The target is a ribonucleoside-diphosphate reductase from the Patescibacteria group: MQNPIELTRRRLPDERKGFIHRFQIEGGHKGYITVGIYEDGTPGELFIVMSKGGSTLSGLMDTIAVSVSMLLQHGVPLKLLVKKFANTRFEPFGQTSNLCIPEATSISDYIFRWLGMKFLSLEELTEIGVLTKCHQCEKVIVGENTSYTCIACLSH

The starting binder is a 117-residue nanobody: QVQLQESGGGLVQAGGSLRLSCKASGITFSLYMMTWYRQAPGKERELVALIASTGSSATVDSVKGRFTISRDNVQNTVYLEMNNLKPEDTAVYYCNARELLERGEYWGQGTQVTVSS

Backbone model:
Amino acid sequence: MQNPIELTRRRLPDERKGFIHRFQIEGGHKGYITVGIYEDGTPGELFIVMSKGGSTLSGLMDTIAVSVSMLLQHGVPLKLLVKKFANTRFEPFGQTSNLCIPEATSISDYIFRWLGMKFLSLEELTEIGVLTKCHQCEKVIVGENTSYTCIACLSH
Amino acid sequence: QVQLQESGGGLVQAGGSLRLSCKASGITFSLYMMTWYRQAPGKERELVALIASTGSSATVDSVKGRFTISRDNVQNTVYLEMNNLKPEDTAVYYCNARELLERGEYWGQGTQVTVSS
Repeated sequence: MQNPIELTRRRLPDERKGFIHRFQIEGGHKGYITVGIYEDGTPGELFIVMSKGGSTLSGLMDTIAVSVSMLLQHGVPLKLLVKKFANTRFEPFGQTSNLCIPEATSISDYIFRWLGMKFLSLEELTEIGVLTKCHQCEKVIVGENTSYTCIACLSH
Repeated sequence: QVQLQESGGGLVQAGGSLRLSCKASGITFSLYMMTWYRQAPGKERELVALIASTGSSATVDSVKGRFTISRDNVQNTVYLEMNNLKPEDTAVYYCNARELLERGEYWGQGTQVTVSS
């Protein structure tokens, strides 16, 4: 007889490591993504901080960050979240300050593409059909590990 | 009871320096992202700097190179070092603490910084 399925939360340790990433999307929308990682390098915590405090957009981004963090801590694979939420379309959208993600169809599209590029392998991104085109040359941006470079346009 | 107490504000001449402090009580401080915001009269509250529970930090472009955020998890305090102050830095500065897993968000009362030309 199988036990009922129980969701066990895997909390991040009290001393955390992670990344902070500044982004800007067309229309003056600036913000920061912070990610806390587990000891194995996988993400478990997300914050999204918009430059304007207290706005509707800021509140919605906070809700997304809380939701993603809870999903990750309950074992939902990042690649599933990236597959589901990349390419979503809603305002604000447009050109971005990130050459590896030159256009985004929403802040959510940007966030999940960035998470995918940061934490998923090329094999995983190919499997889920989420790849980024260089806006300048329209070639697919590919890279290794946590960096992506458009060889035709820029090196970073 | 959760409390955030800002201090260190005041009047300073342009080019001067101030150090803001925000002492937290009633939270597990090391788990919180700490953020400084500021609000000038007639303007919207704006982000100045943030420091994640990871220790990673950032400052916005308008204060980059002049302001530094840091935290002391033993003293439960976040700091904002403000150097080369300009009149446009005049505002009430607010400390914010946020932790997603317990859904807590807290604000301090604010501290006035006034930079005279």

The site centres on target strands bearing Ile20, Tyr32, Phe47 and Val49, with a helix alongside carrying Val66, Ser69 and Gln73. Charged target residues, including Arg16, Glu45 and Asp62, border this hydrophobic surface. The binder meets the strands mainly with Met33 of CDR1, framework Leu47 and CDR2, while CDR3 reaches the helix.

Numbering runs sequentially along each chain, without an antibody scheme, and swaps always belong to the binder. All structures and binding effects here are computed, not measured.

## Variant 1: Leu100Arg

Checked in silico, Leu100Arg looks like an upgrade on the starting binder. In CDR3, leucine rests against target Phe47, Ala65 and Val66. Arginine keeps these contacts, reaches target Glu45 and Ser69, and adds a salt bridge to Asp62 and a hydrogen bond to the Leu46 backbone. Its greasy stem and charged tip plausibly suit a hydrophobic patch edged with acids. This variant becomes the reference, the best design so far, on which new swaps are made.

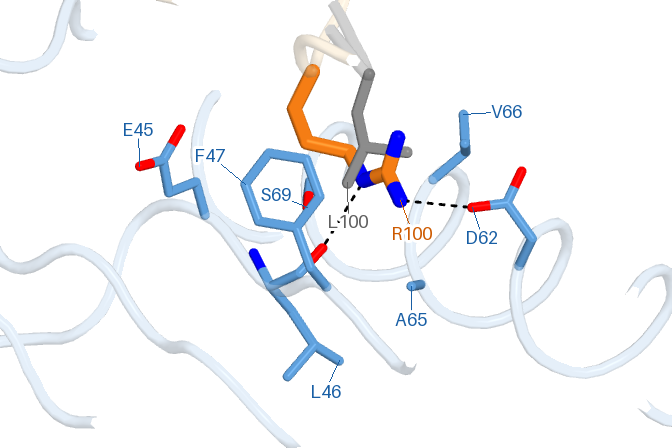
Leu100Arg, with the old side chain gray, the new one orange, and target residues including Leu46, Phe47 and Asp62 blue. The close-ups each come from a single predicted structure, whose polar contacts are dashed; the text follows the consensus of the predictions, so the two can differ.

## Variant 2: Ser57Asp and Arg100Phe

On a quick pass, Ser57Asp with Arg100Phe seems to hurt predicted binding badly. Phenylalanine still lies against target Phe47 and Val66 but cannot make arginine's salt bridge or hydrogen bond. CDR2 position 57 only grazes target Ile20 either way. The lost polar bonds are a likely cause, though the swaps are not separated.

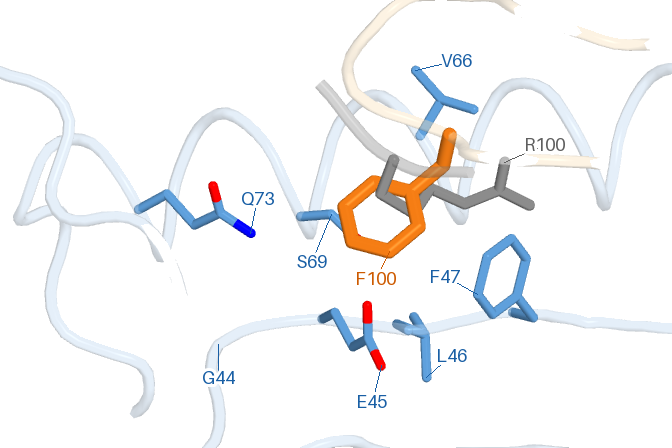
Arg100Phe beside target Glu45, Phe47, Val66 and Gln73.

## Variant 3: Met33Ala and Leu101Gly

With Met33Ala and Leu101Gly, the binder is predicted to rank far below the reference. Alanine keeps target Phe47 but loses Val49, and glycine in CDR3 gives up leucine's packing against target Arg9. Binder Arg100 also loses both polar bonds. Trimming two hydrophobic side chains probably leaves the interface underfilled.

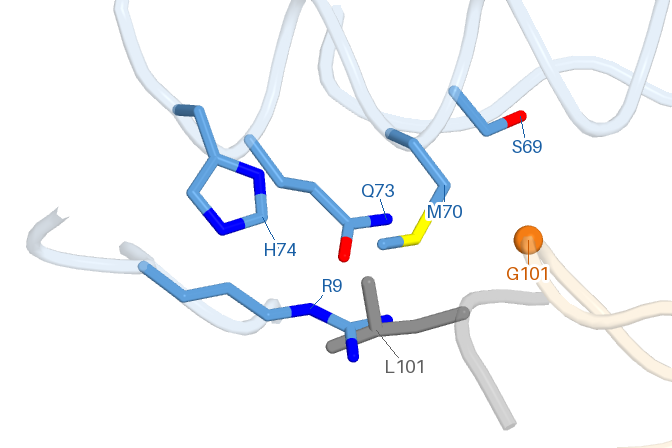
Leu101Gly near target Arg9, Ser69 and Met70.

## Variant 4: Leu31Ile and Arg98Ala

Leu31Ile with Arg98Ala registers as possibly neutral for predicted affinity. In CDR1, isoleucine settles against target Arg16, which leucine only brushes. In CDR3, alanine forfeits a salt bridge to target Asp62 and most contact with Phe47. Either binder Arg98 is dispensable or other gains offset its loss. Neither swap is kept.

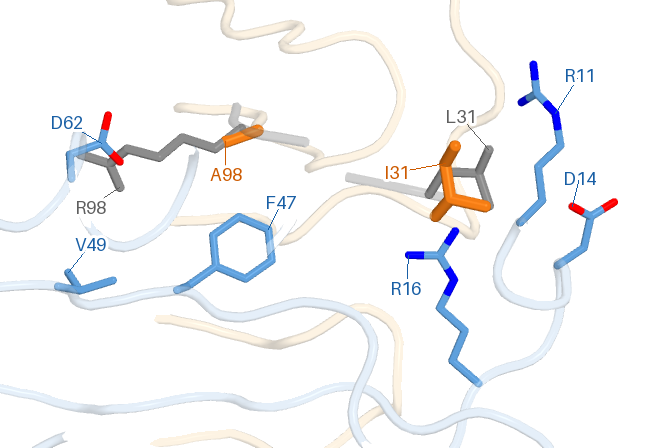
Leu31Ile and Arg98Ala with target Arg16, Phe47 and Asp62.

## Variant 5: Met33Ala

Modelled alone, Met33Ala looks like a major downgrade. Methionine spans target Phe47 and Val49 in the reference, whereas the alanine variant cannot be placed reliably on the target. Its contacts are therefore unknown, but a methyl group is presumably too small for this central position.

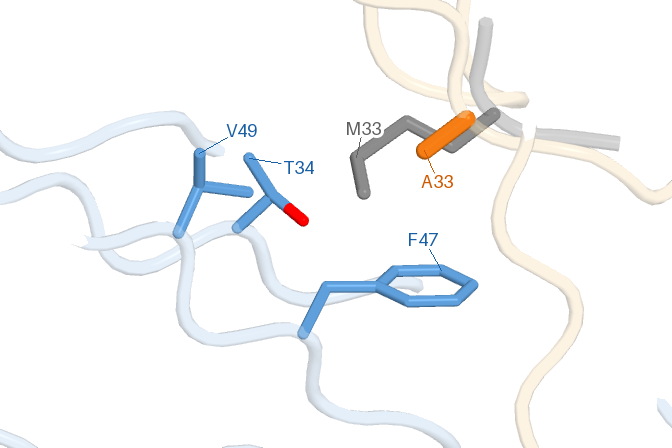
Met33Ala with target Thr34, Phe47 and Val49.

## Variant 6: Ser53Asp and Arg98Ser

A quick calculation on Ser53Asp with Arg98Ser suggests little change in binding. CDR2 serine hardly meets the target, while aspartate pairs with target Arg16 but sits near the like-charged Glu45. Serine at binder position 98 drops the bridge to target Asp62. Gains and costs may cancel, and the reference stands.

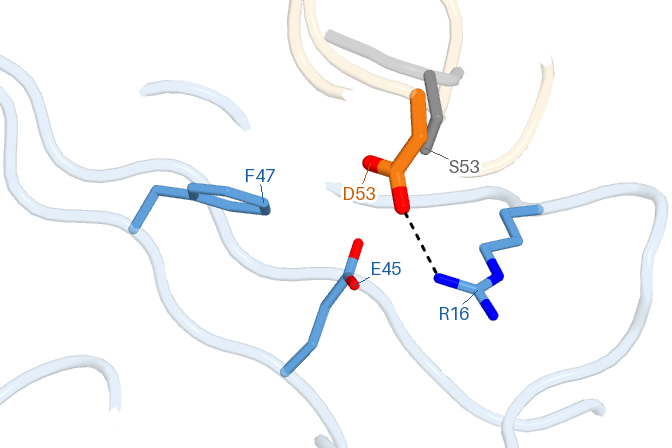
Ser53Asp among target Arg16, Glu45 and Phe47.

## Variant 7: Ser53Tyr

With Ser53Tyr, predicted binding falls far below the reference. Tyrosine replaces serine's glancing contacts with packing against target Arg16, Glu45 and Phe47, plus a hydrogen bond to Glu45. Elsewhere, binder Asp61 loses a bridge to target Lys30. These contacts do not readily explain so large a drop, though the ring may be too bulky here.

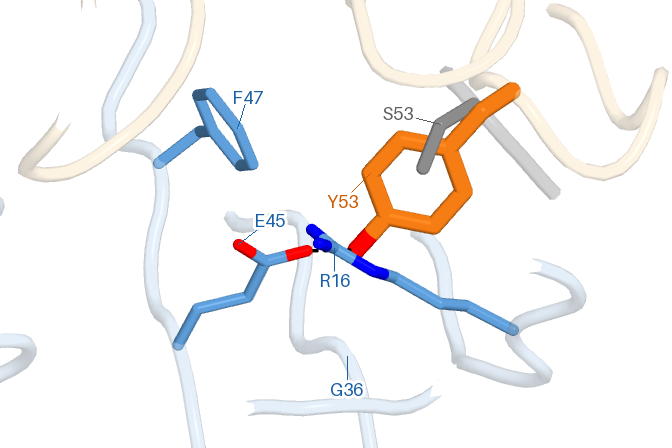
Ser53Tyr with target Arg16, Glu45 and Phe47.

## Variant 8: Ser53Asp

Ser53Asp alone comes up as possibly making no difference to computed affinity. Unlike serine, aspartate bridges to target Arg16, but repulsion from target Glu45 may cancel the benefit. The swap is not kept. Since the outcome is similar with or without Arg98Ser, binder Arg98 appears to contribute little.

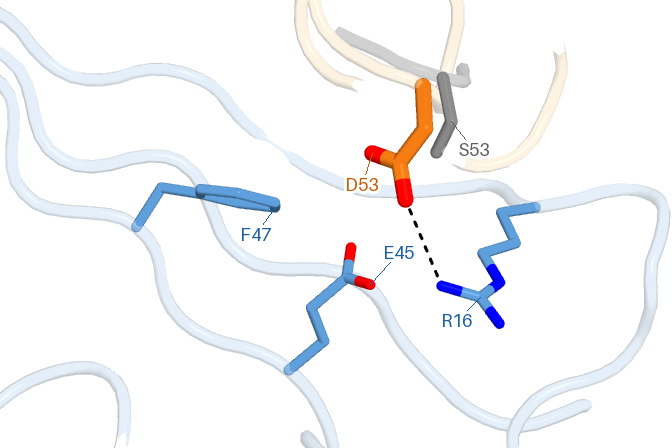
Ser53Asp near target Arg16, Glu45 and Phe47.

## Variant 9: Thr54Gln and Glu102Leu

In silico, Thr54Gln with Glu102Leu looks like a steep downgrade. CDR2 threonine contacts target Arg16 and Lys17, while glutamine keeps only Arg16. In CDR3, glutamate skims target Arg9 and leucine finds no lasting partner. A poorer loop fit or the lost negative charge could be responsible.

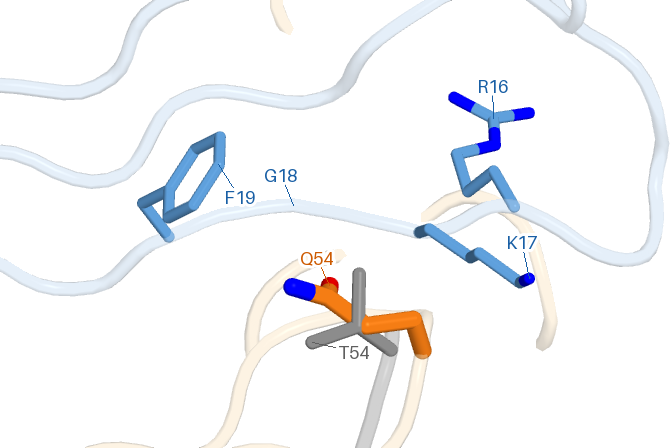
Thr54Gln beside target Arg16, Lys17 and Gly18.

## Variant 10: Leu31Phe and Arg103Ile

On a quick pass, Leu31Phe with Arg103Ile seems to weaken modelled binding sharply. Phenylalanine loses leucine's faint contacts with target Arg11, Asp14 and Arg16. In CDR3, isoleucine reaches target Val66, where arginine has no stable contact. These modest changes leave the size of the loss unexplained.

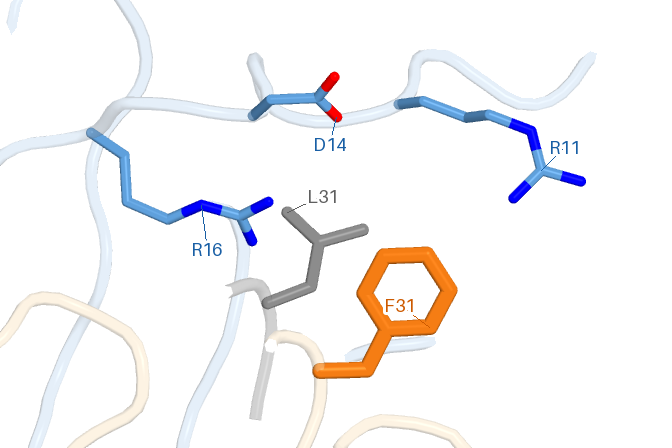
Leu31Phe near target Arg11, Asp14 and Arg16.

## Variant 11: Ser53Pro and Thr54Ser

With Ser53Pro and Thr54Ser, the binder is expected to rank above the reference. Proline gains packing against target Phe47, and serine preserves threonine's contacts with target Arg16 and Lys17. Binder Ala52 also meets target Thr34, and binder Glu44 pairs with target Lys52. Proline may add a compact hydrophobic contact while stiffening CDR2, but neither swap is tested alone. Both join Leu100Arg in the new reference.

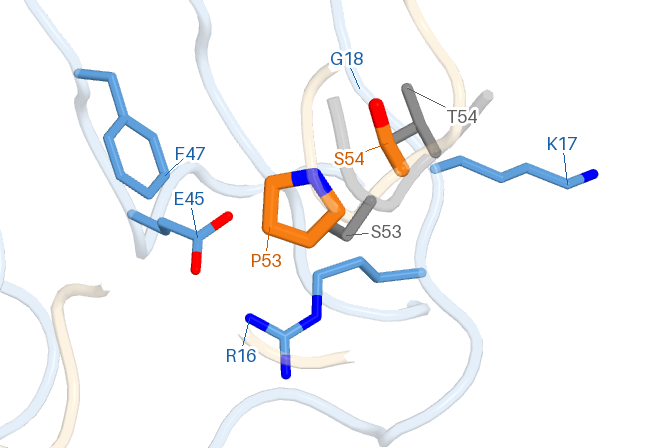
Ser53Pro and Thr54Ser with target Arg16, Lys17 and Phe47.

## Variant 12: Ser56Leu and Arg98Lys

Ser56Leu with Arg98Lys is flagged as a possible wash for predicted affinity. In CDR2, leucine extends serine's contact with target Ile20 to Gly18 and Phe19. Lysine retains the positive charge and the bridge to target Asp62. The extra packing brings no evident net benefit, so the reference is unchanged.

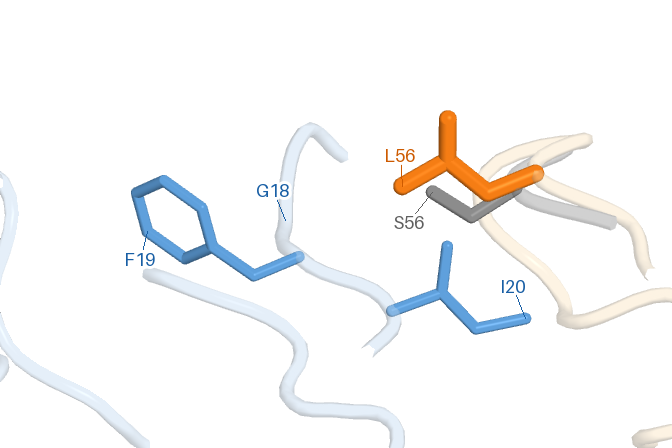
Ser56Leu along target Gly18, Phe19 and Ile20.

## Variant 13: Met33Arg and Ser56Arg

Checked computationally, Met33Arg with Ser56Arg looks like a large downgrade. The partners persist: target Phe47 and Val49 for binder position 33, and target Ile20 for position 56. Both swaps, however, press a charge against hydrophobic surface, probably shedding water without a compensating salt bridge.

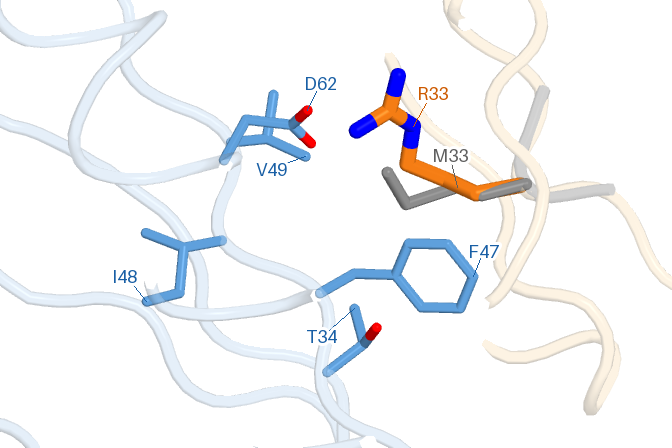
Met33Arg with target Thr34, Phe47 and Val49.

## Variant 14: Met33Val and Leu101Tyr

A quick prediction for Met33Val with Leu101Tyr suggests weaker binding. Valine holds target Phe47 but not Val49. Tyrosine keeps leucine's contact with target Arg9 and adds Met70 and a hydrogen bond to His74. Given the Met33Ala result, the shorter side chain at 33 is the likelier cause, although tyrosine may contribute.

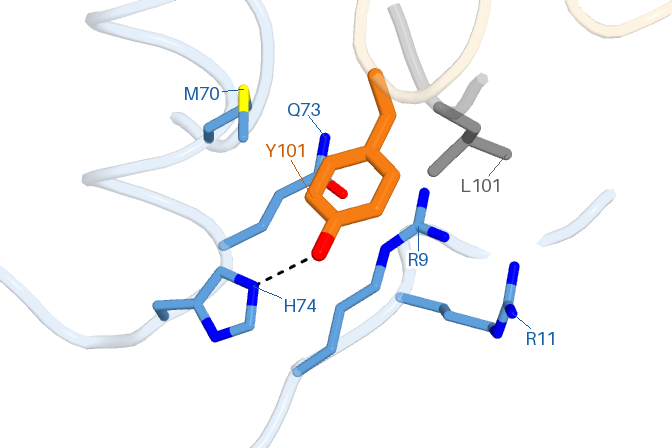
Leu101Tyr beside target Arg9, Met70 and His74.

## Variant 15: Leu50Arg and Ala58Trp

With Leu50Arg and Ala58Trp, the binder is predicted to land far below the reference. In CDR2, Leu50 covers target Ile20 and Tyr32, and binder Ala58 also sits against that tyrosine. The variant yields no trustworthy binding geometry. Added charge, added bulk or both may disrupt this close packing.

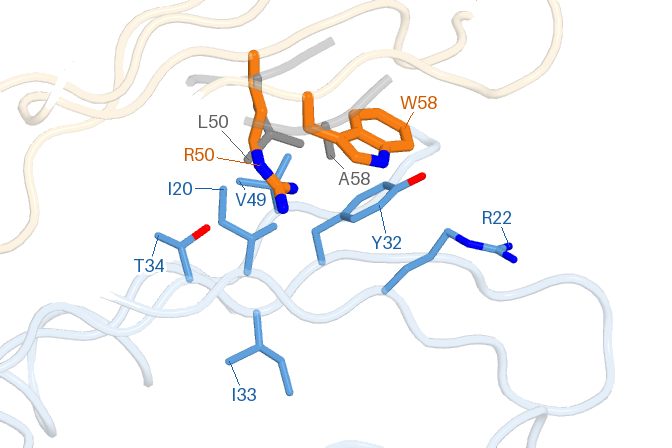
Leu50Arg and Ala58Trp with target Ile20, Tyr32 and Val49.

## Variant 16: Arg100Ser and Arg103Pro

Arg100Ser with Arg103Pro is flagged as a possible gain in predicted affinity. Serine surrenders arginine's bonds to target Asp62 and Leu46, but stays against Phe47 and hydrogen-bonds to Glu45. Proline lightly touches target Val66, replacing an arginine with no steady partner. Binder Leu101 gains target Ser69 and Gln73, while binder Met33 trades target Val49 for Thr34. Together the swaps may reseat CDR3 against the helix, and both are kept.

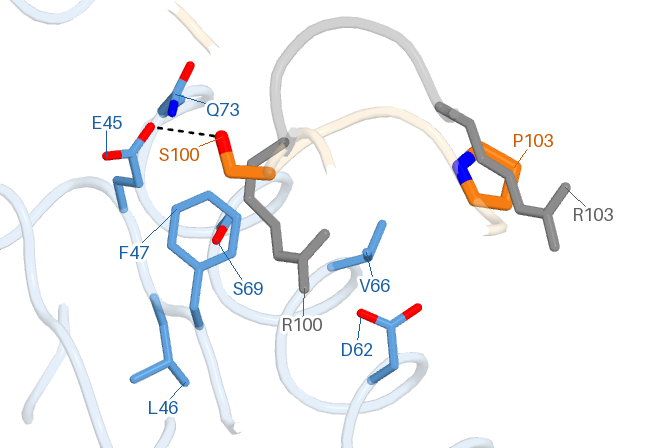
Arg100Ser and Arg103Pro with target Glu45, Phe47, Asp62 and Val66.

## What the predictions favor

The best design is variant 16, carrying Ser53Pro, Thr54Ser, Leu100Ser and Arg103Pro relative to the start. It is predicted to bind far better than the starting nanobody, with a confidently modelled interface: QVQLQESGGGLVQAGGSLRLSCKASGITFSLYMMTWYRQAPGKERELVALIAPSGSSATVDSVKGRFTISRDNVQNTVYLEMNNLKPEDTAVYYCNARESLEPGEYWGQGTQVTVSS

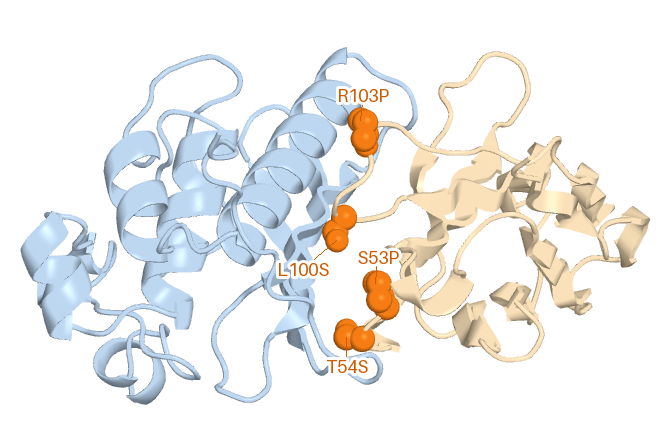
The final complex, with the target pale blue, the binder pale orange and side chains that differ from the start as orange spheres.

The predictions favor a hydrophobic centre over the target's strands: long, uncharged Met33 against target Phe47, and binder Leu50 and small Ala58 against target Ile20 and Tyr32. The framework, never varied, adds Leu47 packing and salt bridges from Glu44 and Asp61 to target Lys52 and Arg22, respectively.

Around that centre, they favor compact Pro53 with Ser54 in CDR2. In CDR3 they favor a hydrogen-bonding residue at 100, best as serine paired with Pro103, and Leu101 retained against the target helix. Binder position 98 appears tolerant despite its salt bridge.

They argue against shortening Met33 or placing a large ring at 53 and, less certainly because the swaps come in pairs, against charge or excess bulk over the hydrophobic strands. Extra contacts alone do not ensure better predicted binding.